An antibody approaching this site on a Cyanophyceae acetyltransferase faced a mixed chemical problem: a loop-rich surface crowded with acidic side chains, interspersed with basic, aromatic and aliphatic groups. Covering such a surface means displacing water from its charges while fitting the nonpolar pieces between them. All structures and binding effects described here were computed, not observed.

The target sequence was: MYKIIKEVFKSRLERWFKSYIETYIEQYIKQYMFEGEFDEQIKNVILNHHLVYGDPQRLRLSKSCIVNNALFNLSSGNIYIGEDVFFGHNVSLITGTHDYNKLGKERMYDFPTEGNDILIEEGVWIASNVTVIGPCKIGKHSVVAAGAVVKDDVPSYHVVAGIPAKTIKEISTR

The starting antibody Fv, numbered sequentially along each chain, was: VH: QVQLVQSGAEVKKPGASVKVSCKAFGYSLSKGAVHWVRQAPGQGLEWVGWINYRFGITNYAQKFQGRVTMTRDTSISTAYMELSRLRSDDTAVYYCARRDTKDYQRVIWGQGTMVTVSS VL: DIQMTQSPSSVSASVGDRVTIACRASESVSHELNWYQQRPGKAPQLLIYAAEFLLSGVPSRFSGSGSGTDFTLTINSLQPEDFATYYCQQYYKVNPTFGGGTKLEIK

Predicted starting complex, target first:
């Protein structure tokens, strides 16, 4: 008697729970697919989540930096981002290289794993669509204008622009 | 010709510290890293850590975290490894190594420094 | 850290023999694997980089193969100078790690 009542109660509870979960999942999927929440999640990733290629341990981000959706290519060097650094969008920091004098599999599989380090010192502002190619140091409080390609060191307190980036003004330090 | 020349053998007591130097001849250490690798007598190779020579930034194997310090003096092309709170199982040959700046496949090794830790 | 496991730990062989040494990584290291030779009392010397490419000056009787987690070093027609200890090393991660070594001894 007691075992039969317990089994009936358990069976009804399990059926109710299954129905509840299925309904909740169906409502969530419907809302996500048809009310644009999926599109907002995709937009957030595209705009605010950075991408790492290579060993993530080669990247050191300071807590106060804002890198948005930057690409960090770590194949041939380490990347260090200082305090209060902030990026626009679609910034690429590229350490990776291959030896174009090698052919076939060797060109593809062999590459330097160190030496092309990028250091972005404190307070640097890197505007949208900038590419930085290592080895490179961008000195503190400097500004890299939108669309620039930086392949050489940038002194502290400088504004650089263009392809390749060149100094266009110095920042007053007072 | 590129060479790495290390400081001489050392005998230390448990609890002491040792500082091994690695001086480069025939090139600048301005790019890449200097790696430190040790080998206890009759044992295999064990990576200790590296120092990025240009920026002075370090990375240590977890086993040595808190006991090892790697530094460099760019004015004399020299890297250093200091190991503190020595124990008998730190007895080993300590090597510095780095990749050649022109032919990165080649690895240049120092001659090794024997560190003996005994009572 | 990526663990590198070599087998066998030692091999006894004769001049002229073919020897194969295995190396297994605890996770994929792609093609980023070195093979070193170490003679007694000497620093290690690089033989093979990127799993399969011989360093300039290394005899063609040495060969490497593999990718991902499983790698082999093969020595065809052993010579007296080949009796040494051999180590694999991954350099896929920023913290490189070595295998335990394989001692190749004359029979």
């Amino acid at each position: 008697m007691y075992k039969i009542i317990k089994e009936v109660f358990k069976s009804r509870l399990e059926r109710w729970f299954k129905s509840y979960i299925e309904t909740y999942i169906e409502q969530y999927i419907k809302q996500y697919m048809f009310e644009g929440e999926f599109d907002e999640q995709i937009k957030n990733v595209i705009l605010n989540h950075h991408l790492v290629y290579g060993d993530p341990q080669r990247l050191r981000l300071s807590k106060s930096c804002i890198v948005n959706n930057a690409l960090f290519n770590l194949s041939s060097g380490n990347i260090y981002i200082g305090e209060d650094v902030f990026f626009g969008h679609n910034v690429s920091l590229i350490t990776g290289t291959h030896d174009y004098n090698k052919l076939g599999k060797e060109r593809m599989y062999d590459f330097p794993t160190e030496g092309n380090d990028i250091l972005i010192e404190e307070g640097v502002w890197i505007a949208s669509n900038v590419t930085v190619i290592g080895p490179c140091k961008i000195g503190k409080h400097s500004v890299v204008a939108a669309g620039a390609v930086v392949k050489d060191d940038v002194p502290s307190y400088h504004v650089v622009a263009g392809i390749p980036a060149k100094t266009i003004k110095e920042i007053s330090t007072r | 010709q590129v060479q790495l020349v290390q400081s001489g053998a050392e005998v230390k007591k448990p609890g002491a510290s040792v500082k091994v130097s690695c001086k480069a001849f025939g090139y600048s250490l301005s790019k890449g890293a200097v790696h430190w690798v040790r080998q206890a007598p009759g044992q295999g190779l064990e990576w200790v850590g590296w120092i990025n020579y240009r920026f002075g930034i370090t990375n240590y194997a977890q086993k040595f975290q808190g006991r090892v310090t790697m530094t460099r003096d760019t004015s004399i092309s020299t890297a250093y490894m200091e190991l503190s709170r020595l124990r008998s199982d730190d007895t080993a040959v300590y090597y510095c190594a780095r990749r050649d700046t022109k032919d990165y496949q080649r690895v240049i090794w120092g001659q090794g420094t024997m560190v003996t830790v005994s009572s | 850290d990526i663990q590198m496991t070599q087998s066998p730990s030692s091999v006894s062989a004769s001049v002229g023999d073919r020897v194969t040494i295995a190396c297994r990584a605890s996770e994929s290291v792609s093609h980023e694997l070195n093979w070193y030779q170490q003679r007694p009392g000497k620093a290690p010397q690089l033989l093979i980089y990127a799993a399969e490419f011989l360093l300039s000056g290394v005899p063609s009787r040495f060969s490497g193969s593999g990718s991902g987690t499983d790698f082999t070093l093969t020595i065809n027609s052993l010579q007296p100078e080949d009796f040494a200890t051999y180590y694999c090393q991954q350099y896929y991660k920023v913290n490189p790690t070595f295998g335990g070594g394989t001692k190749l001894e004359i029979k």

Each design was compared with the reference, the best design up to that point. For the first, heavy-chain W50T, predicted binding was essentially unchanged. Tryptophan had rested against target Asn78, whereas the small threonine found no steady partner. A new hydrogen bond from heavy-chain Asn59 to target Arg60 may have offset the loss. The starting antibody remained the reference.

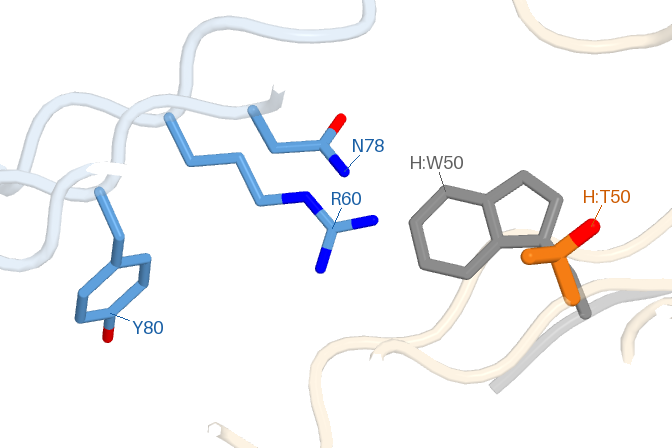
Heavy-chain W50T beside target Arg60, Asn78 and Tyr80, with the old side chain gray, the new one orange and target residues blue. Throughout, dashed lines are the polar contacts of just the one model drawn; the text goes by what most predictions agree on, which may be fewer bonds.

The light-chain Y49R substitution enhanced predicted affinity and was carried forward. This framework tyrosine had hydrogen-bonded to target Glu106 and lain against Asp110; arginine kept the latter contact and added a salt bridge to it, plausibly suiting the acidic patch better. Heavy-chain Tyr104 also reached target Asp99 and shifted its hydrogen bond to the Asp110 backbone, while heavy-chain Gln105 gained one to target Lys102.

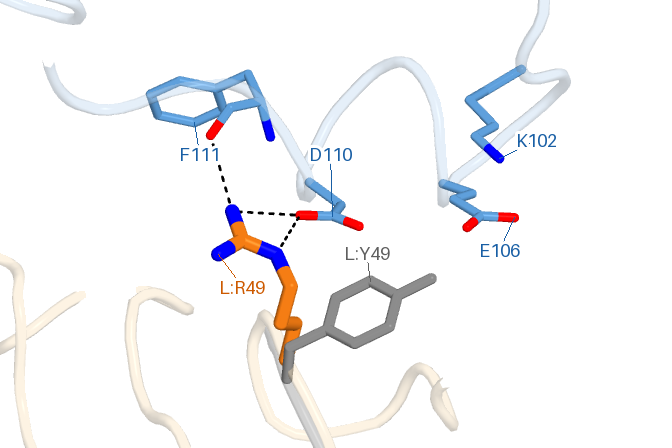
Light-chain Y49R with target Lys102, Glu106, Asp110 and Phe111.

With heavy-chain R54Y and light-chain E32R, the antibody was predicted to rank below the reference. In CDR-H2, a salt bridge to target Asp153 became a hydrogen bond, while the new CDR-L1 arginine settled against target Phe111. Light-chain Arg49 now lay near the like charge of target Lys102, and heavy-chain hydrogen bonds to target Glu106 and Glu114 disappeared. Neither substitution could be blamed alone, and neither was kept.

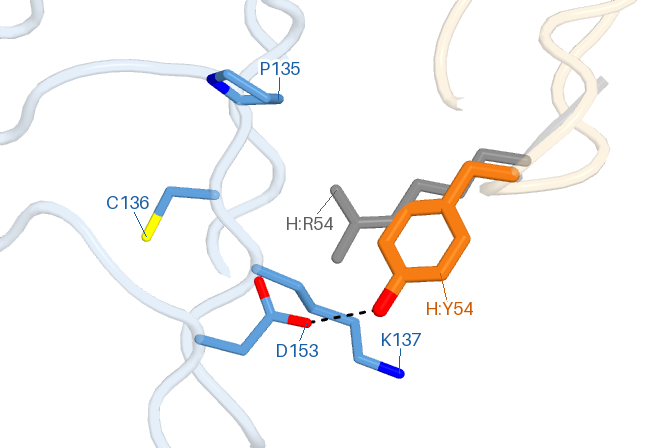
Heavy-chain R54Y with target Pro135, Cys136, Lys137 and Asp153.

Heavy-chain R54H with light-chain R49W made modelled binding deteriorate sharply. Histidine only grazed target Pro135 and Asp153, and tryptophan spread over target Glu106, Tyr109 and Asp110. Both arginine salt bridges were gone, as were two heavy-chain hydrogen bonds, suggesting that broader packing could not repay the lost polar contacts. The reference stood.

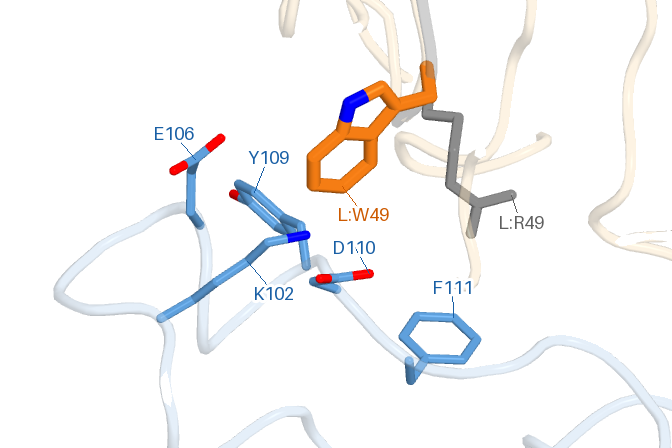
Light-chain R49W with target Lys102, Glu106, Tyr109, Asp110 and Phe111.

For heavy-chain A33P, the prediction was improved binding, and this design became the reference. The CDR-H1 alanine had made a backbone hydrogen bond to target Glu114; proline, which has no amide hydrogen, laid its ring against that residue instead. The backbone of light-chain Tyr92 gained a hydrogen bond to target Arg58. Proline may also have helped by stiffening its loop in a suitable shape.

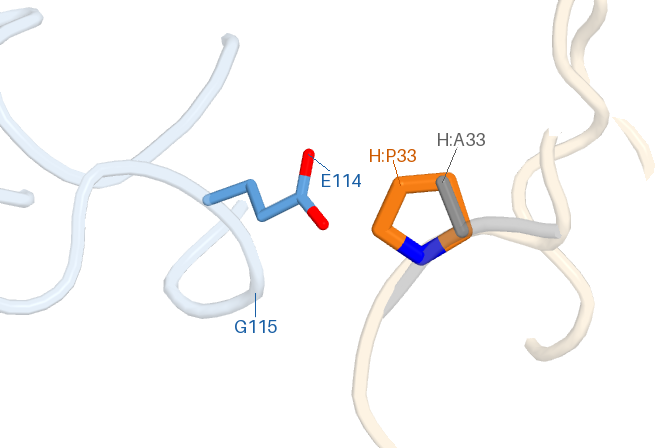
Heavy-chain A33P with target Glu114 and Gly115.

The heavy-chain F55R/Y104P substitutions greatly reduced predicted affinity and were discarded. Phe55 in CDR-H2 had covered target Tyr80, Asp117, Leu119 and Lys137, while Tyr104 in CDR-H3 had contacted target Asp99, Asp110, Phe111 and Pro112. The altered antibody could not be placed reliably on the target, so its contacts were unknown. Removing two well-engaged rings was a likely cause, though their shares could not be separated.

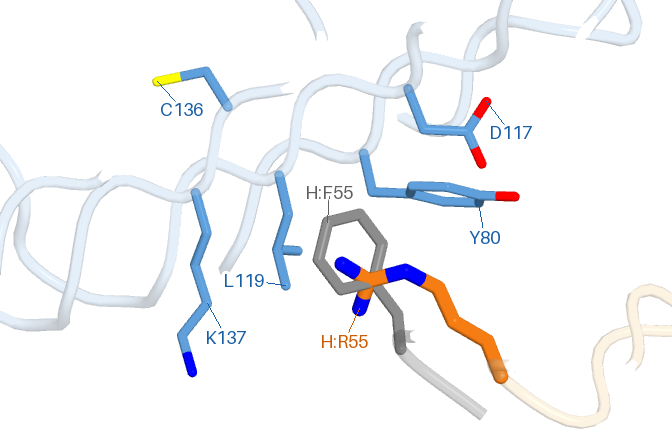
Heavy-chain F55R with target Tyr80, Asp117, Leu119, Cys136 and Lys137.

With light-chain E32F, the antibody ranked alongside the reference in computed binding. Glutamate had scarcely reached target Phe111 and Thr113, and phenylalanine packed against both. The closer fit brought no evident benefit, for reasons the contacts did not reveal, and glutamate was retained.

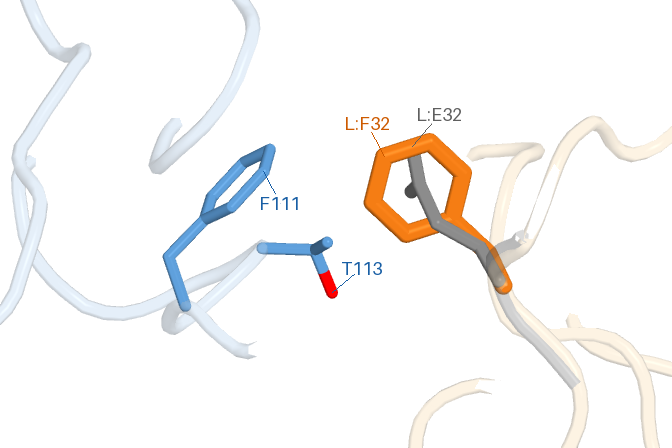
Light-chain E32F with target Phe111 and Thr113.

After heavy-chain H35K, predicted binding deteriorated. The CDR-H1 histidine's hydrogen bond to target Glu114 became a salt bridge, but light-chain Tyr92 lost its backbone bond to target Arg58. Desolvating and ordering a flexible lysine may have cost more than the ion pair returned. Histidine stayed.

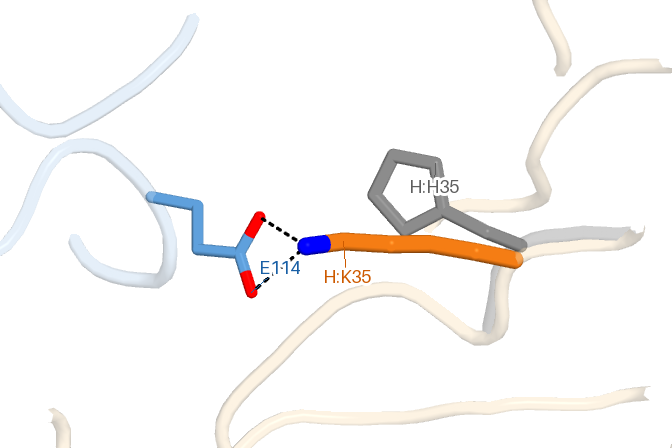
Heavy-chain H35K with target Glu114.

For light-chain Y92E, computed binding was about the same, leaving the reference in place. This CDR-L3 position bonded to target Arg58 through its backbone, which glutamate did as well, probably explaining the tolerance. Neighbouring light-chain Lys93 lost its salt bridge to target Asp55 without apparent penalty.

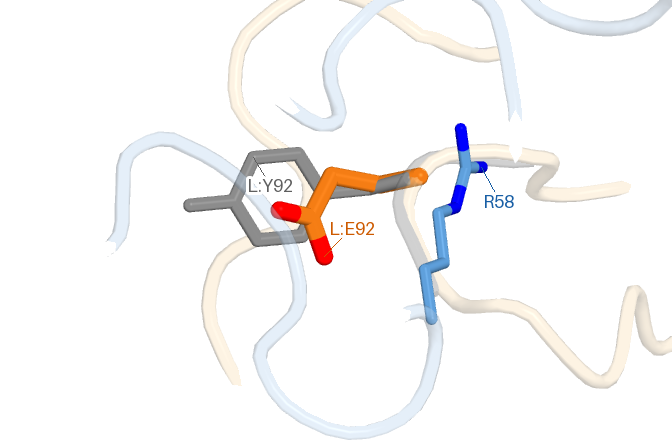
Light-chain Y92E with target Arg58.

The heavy-chain G32Y/F55W substitutions enhanced predicted affinity, and both entered the reference. In CDR-H1, glycine had only brushed target Gly115, whereas tyrosine lay against both Glu114 and Gly115. Tryptophan preserved the contacts of phenylalanine and extended them to target Ile118. Heavy-chain Lys31 also came against target Gly115. Larger aromatic surfaces probably filled the interface better, although neither substitution was tested alone.

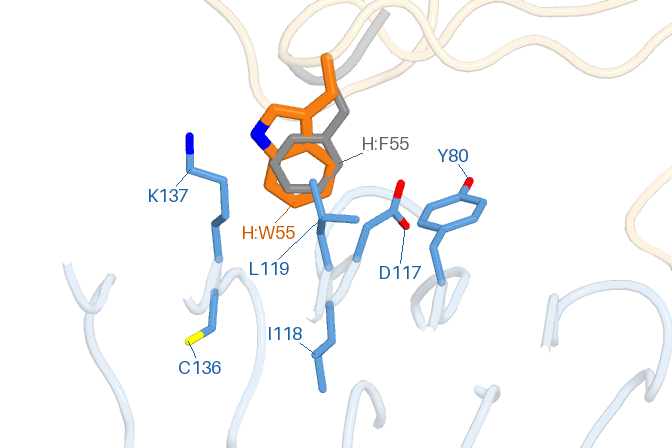
Heavy-chain F55W with target Tyr80, Asp117, Ile118, Leu119, Cys136 and Lys137.

With light-chain K93E, the antibody was expected to bind about as well as the reference. The reversal in CDR-L3 replaced a salt bridge to target Asp55 with an encounter between like charges. A hydrogen bond to target Gln57 and a backbone bond to Arg58 may have compensated. Lysine was retained.

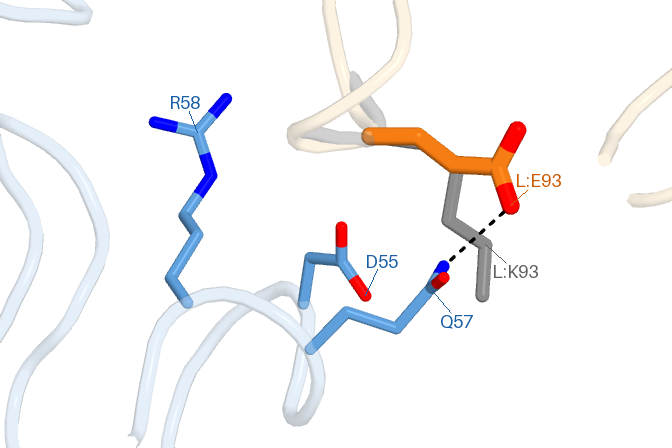
Light-chain K93E with target Asp55, Gln57 and Arg58.

Under heavy-chain N52G/R54K, modelled binding declined, and the pair was dropped. In the reference, Arg54 by now only skimmed target Pro135, and lysine restored the salt bridge to target Asp153. Glycine, however, gave up the CDR-H2 asparagine's hydrogen bond to target Asp117, and light-chain Tyr91 and Tyr92 lost their backbone bonds to target Arg58. Those losses, perhaps with a looser loop, seemed to outweigh the ion pair.

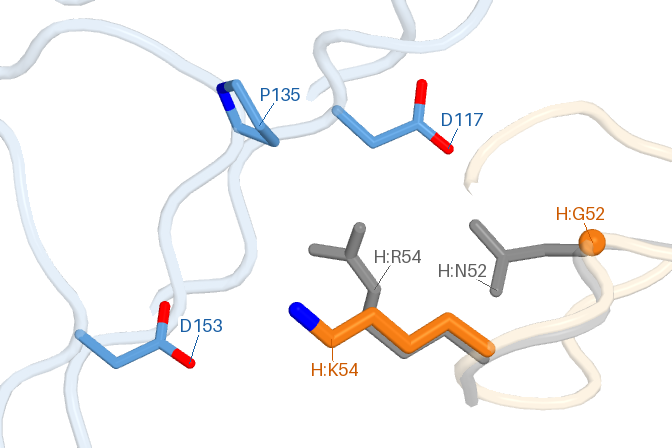
Heavy-chain N52G/R54K with target Pro135, Asp117 and Asp153.

For heavy-chain T58E, the prediction was little change in binding. Both residues used the CDR-H2 backbone to hydrogen-bond to target Arg60, so the side chain apparently mattered little. The reference kept its threonine.

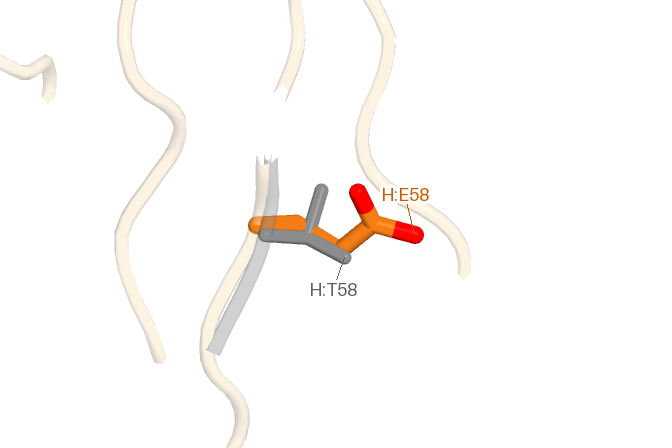
Heavy-chain T58E, with no target residue near enough to be drawn.

The heavy-chain W55N and light-chain R49K substitutions together reduced predicted affinity severely and were not kept. Asparagine made only glancing contact with target Tyr80 and Leu119, abandoning most of the surface tryptophan had covered. Lysine preserved the salt bridges that arginine by then made to target Glu106 and Asp110, but sat near target Lys102. Light-chain Tyr91 and Tyr92 again lost their bonds to target Arg58. Lost aromatic packing was a plausible cause, though not an isolated one.

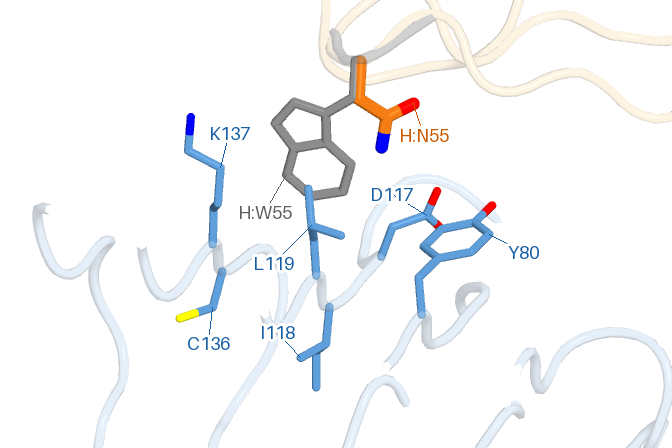
Heavy-chain W55N with target Tyr80, Asp117, Ile118, Leu119, Cys136 and Lys137.

The best design overall combined heavy-chain G32Y/A33P/F55W with light-chain Y49R. It was predicted to bind far better than the starting antibody, through a confidently modelled interface.

Its sequence was: VH: QVQLVQSGAEVKKPGASVKVSCKAFGYSLSKYPVHWVRQAPGQGLEWVGWINYRWGITNYAQKFQGRVTMTRDTSISTAYMELSRLRSDDTAVYYCARRDTKDYQRVIWGQGTMVTVSS VL: DIQMTQSPSSVSASVGDRVTIACRASESVSHELNWYQQRPGKAPQLLIRAAEFLLSGVPSRFSGSGSGTDFTLTINSLQPEDFATYYCQQYYKVNPTFGGGTKLEIK

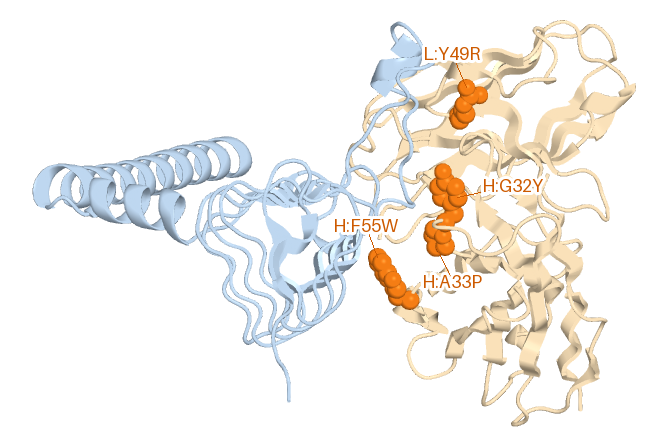
The whole final complex, with the target pale blue, the antibody pale orange and side chains that differ from the start as orange spheres.

The predictions favored a large aromatic side chain at heavy-chain position 55, spanning target Tyr80, Ile118 and Leu119, and arginine at light-chain position 49, facing target Glu106 and Asp110. Around target Glu114 and Gly115, they favored heavy-chain Tyr32 and Pro33 for packing and His35 for hydrogen bonding. The best design also retained heavy-chain Asn52, Arg54 and aromatic Tyr104, although these were replaced only in paired substitutions.

Backbone contacts at heavy-chain position 58 and light-chain position 92 tolerated glutamate, and the single substitutions at heavy-chain 50 and light-chain 32 and 93 made little difference. The models disfavored designs that traded well-packed rings at heavy-chain 55 and 104 for nonaromatic residues, or that gained a lysine salt bridge at the expense of established hydrogen bonds. Acidic as this site was, they favored positive charge only at particular places.